Editing a minibinder against an Immunity 22 family protein

The target is an Immunity 22 family protein from Bacillales.

Target sequence: MRNAVAIWAGNFNTEEELMSYTEGSSGDGVTGGNFIDEAGIEGLDQDFMERHFAGSGEERRSLVTYLRHEYIEDSAFAEQLPADLEARLAPYNSVVLVYGNDSPYGPVNEMLLDNVVSNNIAASFPMILIARVEYESLGR

Starting binder, 93 residues: MSKIEEALKRLIELIVELADKDIDEIADKIKEMKEELKKAFKSKEDKEEFRNYVLDVVRNVDTKVKEKGKKLPEHELVEIRMLIKEEYLELIQ

Every structure and binding outcome here is a computed prediction, and nothing was measured.

Mutant 1 is V65I + H75S + E86D. On the binder's fourth helix, His75 hydrogen-bonds to target Tyr66 and rests against Tyr71, while Glu86 touches target Met1. Val65, in helix 3, has no regular partner. The predicted binding call is a large loss against the starting design. The mutant finds no reliable docking position. Serine may be too small to replace the histidine ring between the tyrosines, though any of the edits could contribute.

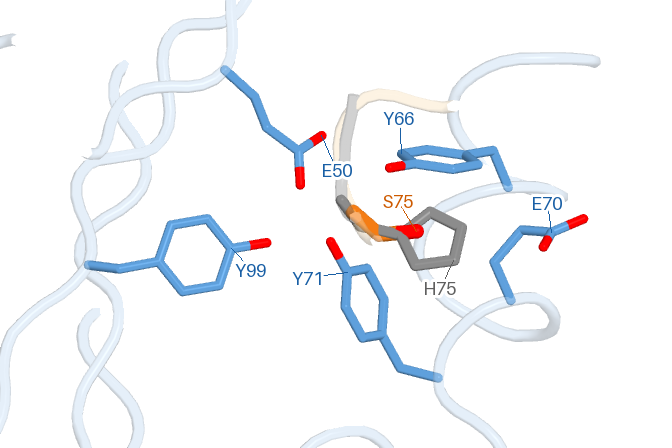
H75S laid onto the earlier pose near target Tyr66 and Tyr71, with the old side chain gray, the new one orange and target residues blue. In every panel, a dashed line is a polar contact in that particular model; the text follows the consensus of the predictions, so the two can differ.

Mutant 2 is D24E + L89R + E90D. Near the end of helix 4, binder Glu90 lies against target Tyr105 and Leu89 grazes it, while Asp24 in helix 2 makes no lasting contact. These edits are predicted to reduce binding. No dependable pose emerges, but a charge at 89 and a shorter side chain at 90 could both make poorer company for the aromatic ring.

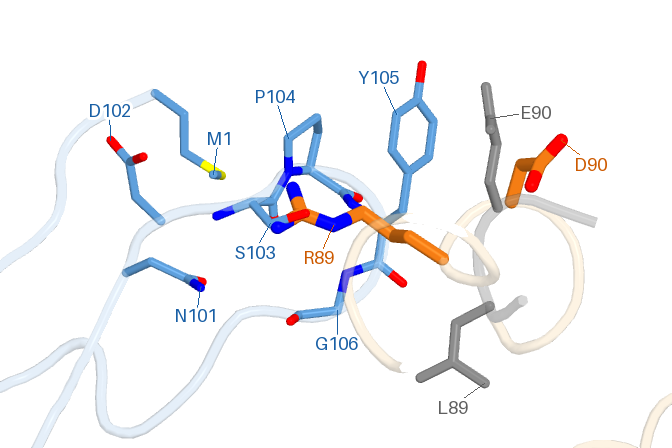
L89R and E90D laid onto the earlier pose, beside target Pro104, Tyr105 and Gly106.

Mutant 3 is K31E + E74D + M82K. Binder Lys31, in helix 2, brushes target Arg140. In helix 4, Glu74 meets target Glu50 and His52, and Met82 nestles among Phe48, Tyr99 and Asn101. Taken together, the edits appear to disfavor binding in the prediction. The placement becomes uncertain. One plausible cost is putting a charged lysine into the largely aromatic patch that methionine occupies.

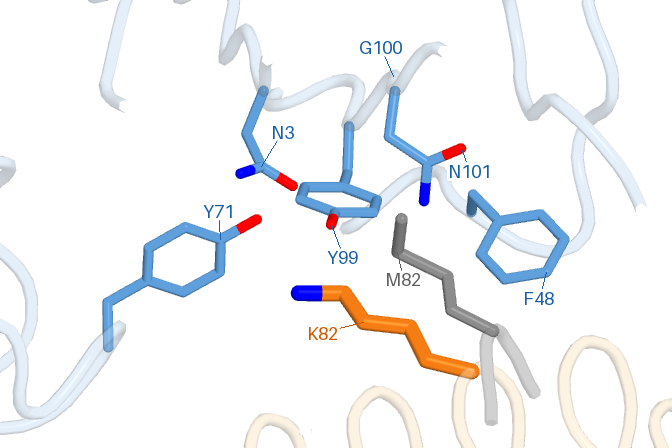
M82K with target Phe48, Tyr99 and Asn101.

Mutant 4 is K31V + E74Y. It replaces the binder lysine near target Arg140 and the glutamate beside target Glu50 and His52. When you put these into the binder, predicted affinity falls sharply. There is no trustworthy pose to inspect. Tyrosine may be awkwardly bulky at 74, but its effect cannot be separated from that of the valine.

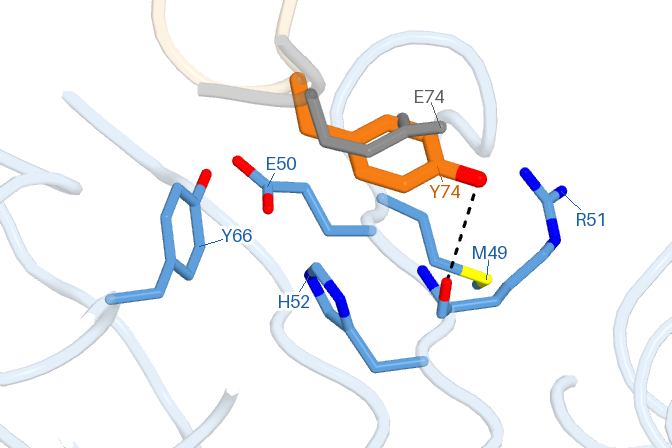
E74Y near target Glu50, Arg51 and His52.

Mutant 5 is V58H + K85Y. Binder Val58, in helix 3, touches target Asp47, and Lys85, in helix 4, forms a salt bridge with target Asp45 while leaning on Phe48. The computed result is a large loss relative to the best design so far. The binder has no clear resting place. Tyrosine cannot keep the salt bridge, and histidine may crowd the space that valine fills.

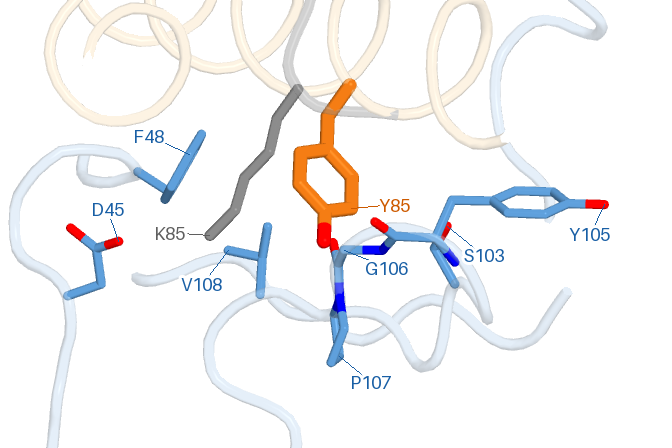
K85Y laid onto the earlier pose, near target Asp45, Phe48 and Pro107.

Mutant 6 is K31E + E74G. Again the edits fall on the binder's light contact with target Arg140 and its contact with Glu50 and His52. The pair is expected to weaken the complex greatly. No convincing pose comes back. Glycine removes the side chain at 74 and tends to destabilize helices, which could matter, though Lys31 changes too.

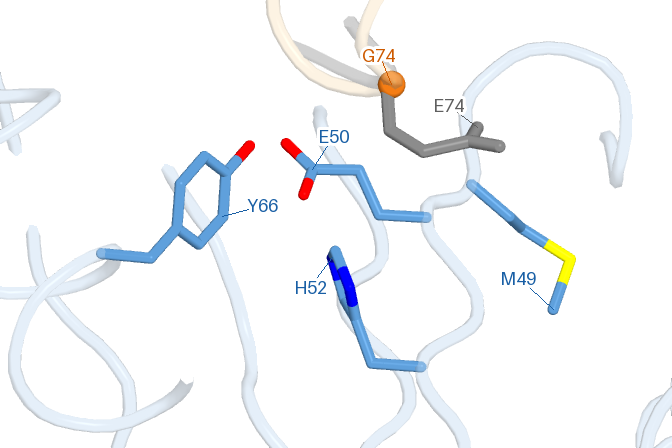
E74G laid onto the earlier pose, near target Glu50 and His52.

Mutant 7 is D24L + L83I. Neither binder Asp24 in helix 2 nor Leu83 in helix 4 is in regular contact with the target. The predicted call is a large loss. The docking is unresolved, and the starting contacts do not explain why.

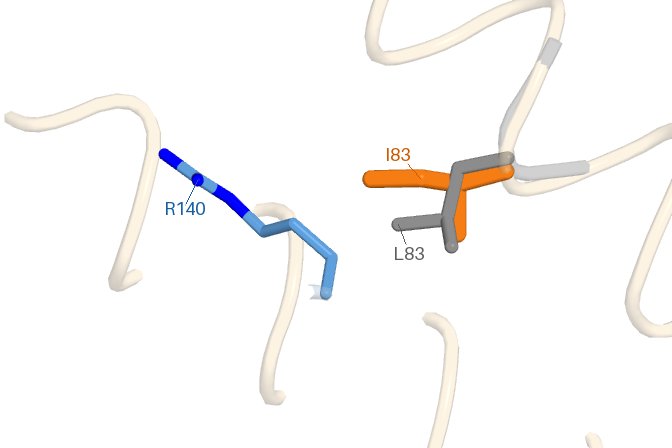
L83I laid onto the earlier pose, with target Arg140.

Mutant 8 is E74Y + R81F. Binder Glu74 sits against target Glu50 and His52, while Arg81, midway along helix 4, hydrogen-bonds to the backbone of target Asp47 and lies on Phe48. The prediction is reduced binding.  The binder shifts: Tyr74 now bonds to the Asp47 backbone and touches Met49, Glu50 and Tyr99, and Phe81 keeps only the Phe48 contact. Helix 2 reaches target Arg140, but His75 loses its hydrogen bonds to Tyr66 and Met82 leaves Phe48. The new contacts apparently fail to repay those losses.

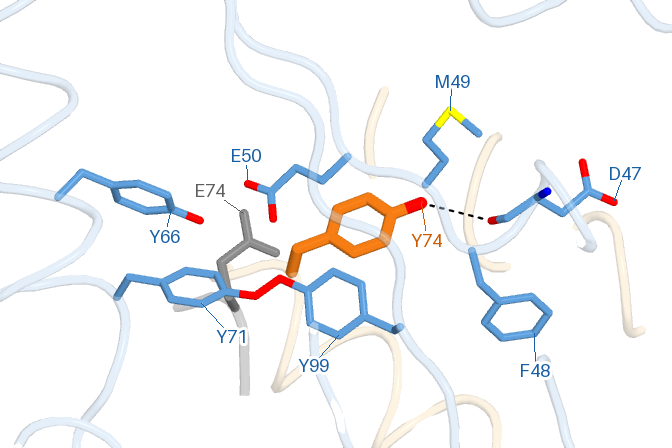
E74Y with the old binder laid onto the new pose, near target Asp47, Met49, Glu50 and Tyr99.

Mutant 9 is R81L + E90Y. Binder Arg81 engages target Asp47 and Phe48, and Glu90 rests on target Tyr105. In the prediction, the pair appears to disfavor binding strongly. The pose is too uncertain to read. Leucine, like phenylalanine, has no side-chain donor for the Asp47 backbone, a possible cost alongside the added bulk at 90.

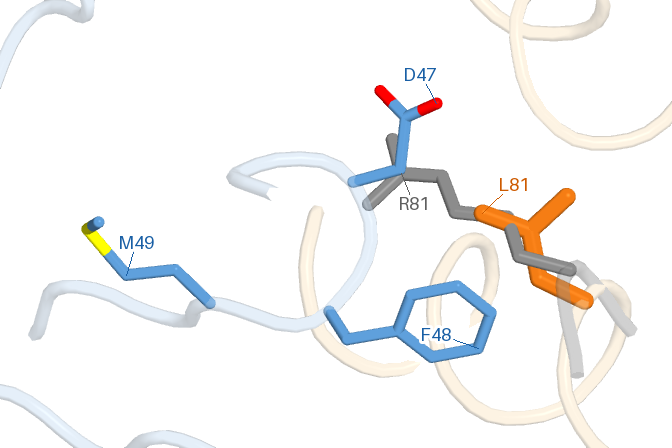
R81L near target Asp47, Phe48 and Met49.

Mutant 10 is E74Q + H75K + E86D. Binder Glu74 adjoins target Glu50 and His52, His75 engages Tyr66 and Tyr71, and Glu86 touches Met1. With these edits in place, predicted affinity rises sharply, and all three carry forward in the new best design so far. Gln74 contacts target Glu50 and Tyr66, and the binder backbone at 74 and 75 hydrogen-bonds to Glu70. Lys75 forms a salt bridge with the target's Asp74 and touches Phe77 and Tyr135. Asp86 hydrogen-bonds to target Ser103 and the backbone of Tyr105 and Gly106. Removing a negative charge and adding a positive one probably suits the acidic patch around Glu50 and Glu70. No single edit can claim the gain, and E86D was also part of mutant 1.

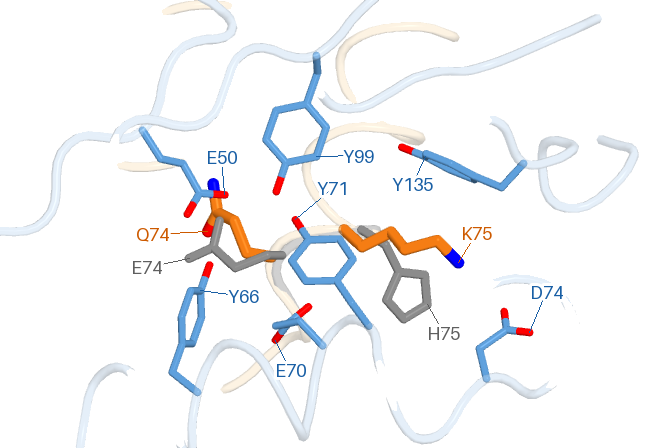
H75K and E74Q with the old binder laid onto the new pose, near target Glu50, Tyr66, Glu70 and Asp74.

Mutant 11 is D28K + M82K + Q93N. Binder Met82 now sits among target Phe48, Tyr99, Gly100, Asn101 and Val108. The terminal Gln93 touches target Tyr105, and Asp28 in helix 2 has no steady partner. The computed result is a large loss relative to the best design so far. Lys82 keeps Phe48 and Val108 and bonds to the Gly106 backbone, but leaves the rest of its pocket. Asn93 loses Tyr105, Lys28 finds no partner, and the pose moves. The lysine's charge may be drawing it out of a site better suited to methionine.

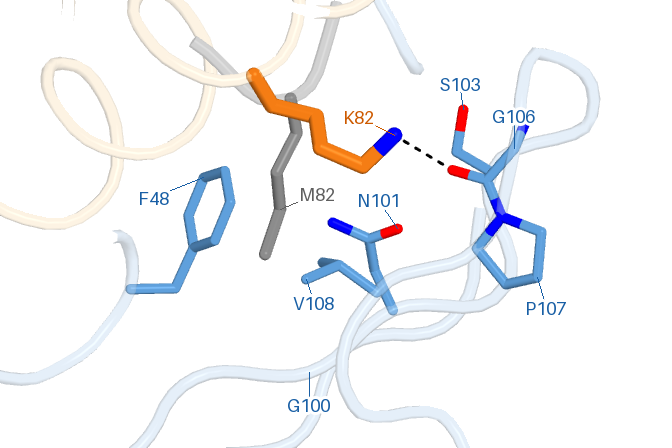
M82K among target Phe48, Asn101, Gly106 and Val108.

Mutant 12 is K31L + E90P. In the current pose, binder Lys31 hydrogen-bonds to the backbone of target Arg140, and Glu90 lies against Tyr105. These edits are expected to weaken the complex. Neither replacement holds a target contact, and binder Lys85 lets go of Gly106 and Pro107, although Gln74 gains a hydrogen bond to Glu50. Leucine cannot donate the lysine's bond, and proline may distort the end of helix 4.

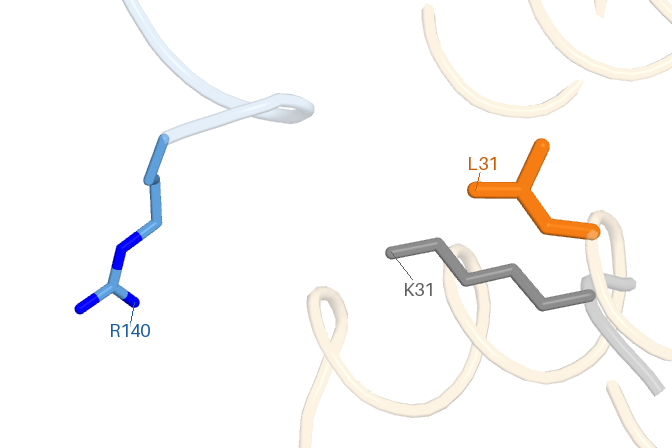
K31L with target Arg140.

Mutant 13 is K75R + M82R + L89K. Binder Lys75 pairs with the target's Asp74, Met82 fills the pocket by Phe48 and Tyr99, and Leu89 skims Tyr105 and Gly106. The predicted binding call is a large loss. Arg75 bonds to the Glu70 backbone but lacks the salt bridge, and Arg82 gives up the pocket for target Met1. Lys89 gains a bond to the Tyr105 backbone, while helix 3 loses contacts with Asp47 and Phe48. Emptying the pocket is a likely cost, though this mutant does not isolate it.

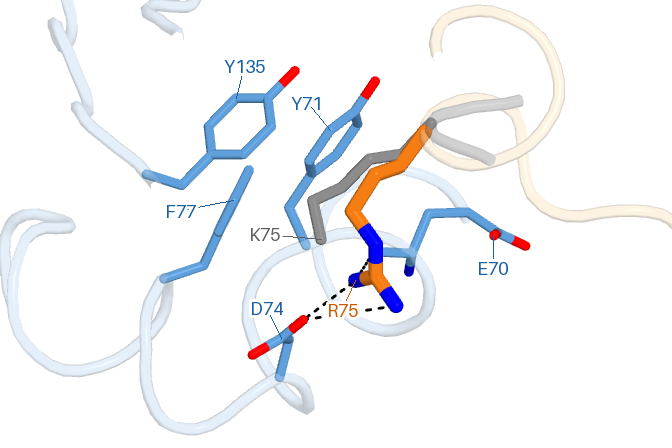
K75R near target Glu70, Tyr71, Asp74 and Phe77.

Mutant 14 is E90D + Q93G. Both original binder residues lie against target Tyr105. The predicted call is reduced binding. Neither new residue stays in touch with the target, and binder Lys85 loses Gly106 while gaining a salt bridge to Asp47. The shorter replacements probably cannot reach the tyrosine.

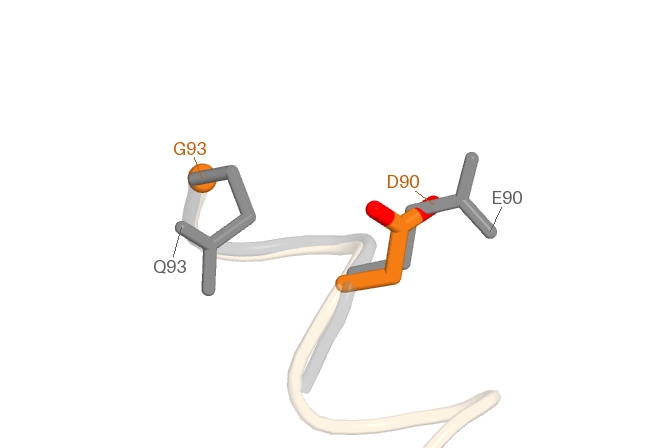
E90D and Q93G with the old binder laid onto the new pose, and no target residue close enough to draw.

Mutant 15 is R81K + L83H. Binder Arg81 bonds to the target's Asp47 backbone and lies on Phe48, while Leu83 now touches Arg140. Together, the edits appear to favor binding in the prediction, so both join the best design so far. Lys81 preserves the arginine's contacts, and His83 only brushes Arg140. Elsewhere, binder Gln74 trades its bond to Glu70 for one to the Arg51 backbone, Leu89 settles onto Tyr105, and Arg59 releases Asp47. The edited residues add no contacts, so the benefit may come from small adjustments along helix 4.

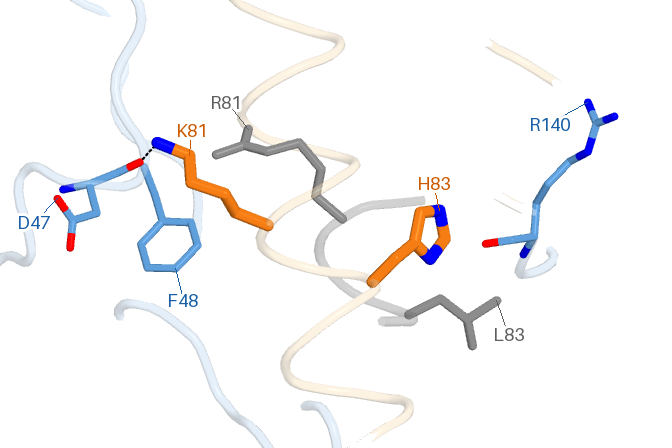
R81K and L83H with target Asp47, Phe48 and Arg140.

Mutant 16 is R51K + M82R + Q93N. The binder's own Arg51, in helix 3, has no regular target contact, while Met82 rests on target Phe48 and Gln93 on Tyr105. With these edits, predicted affinity drops steeply. Arg82 leaves Phe48 for Met1 and Asn101, Asn93 only grazes Tyr105, and Lys51 stays unengaged. Binder Leu89 also loses Tyr105, and Lys85 loses its bond to Pro107. Once more, a charge at 82 seems a poor substitute for methionine, although it never appears alone.

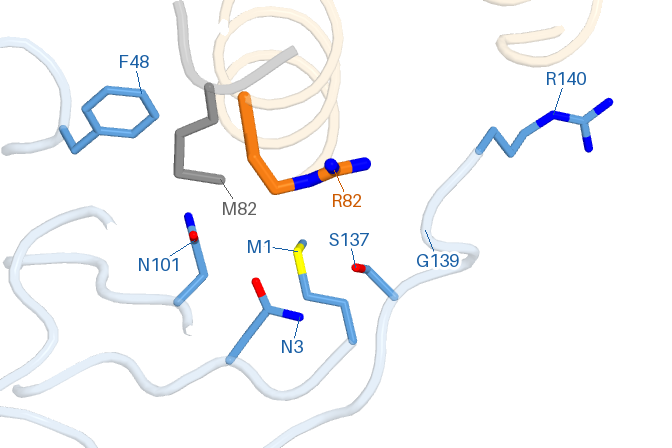
M82R near target Met1, Phe48 and Asn101.

The best design overall is mutant 15, carrying E74Q + H75K + R81K + L83H + E86D. It has a confidently modelled interface and is predicted to bind far better than the starting design.

Final sequence: MSKIEEALKRLIELIVELADKDIDEIADKIKEMKEELKKAFKSKEDKEEFRNYVLDVVRNVDTKVKEKGKKLPQKELVEIKMHIKDEYLELIQ

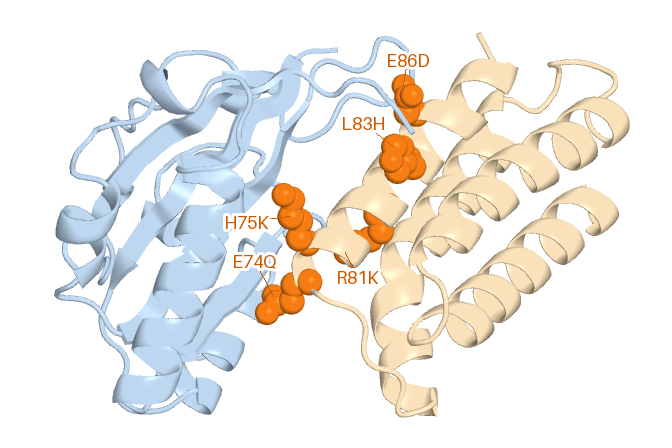
The final complex, with the target pale blue, the binder pale orange and side chains that differ from the start as orange spheres.

What this target wants, according to the predictions, is one long helix with a nonpolar middle and polar contacts on either side. Binder Val78 and Met82, helped by Val58 from helix 3, cover target Phe48, with Val78 also reaching Tyr99. Beside them, the predictions favor a long hydrogen-bond donor at 81, such as lysine, for the Asp47 backbone.

At one end, they favor neutral, polar Gln74 by target Glu50 and Arg51, together with Lys75, whose salt bridge in the final model is to Glu70. Toward the other, Lys85 bonds to the Pro107 backbone, Asp86 bonds to Ser103, and Leu89, Glu90 and Gln93 gather around Tyr105.

The predictions argue against lysine or arginine at 82, nonpolar residues at 81, tyrosine, glycine or aspartate at 74, and shorter side chains at 90 and 93. Every mutant combines several edits, so these preferences are inferences from recurring patterns.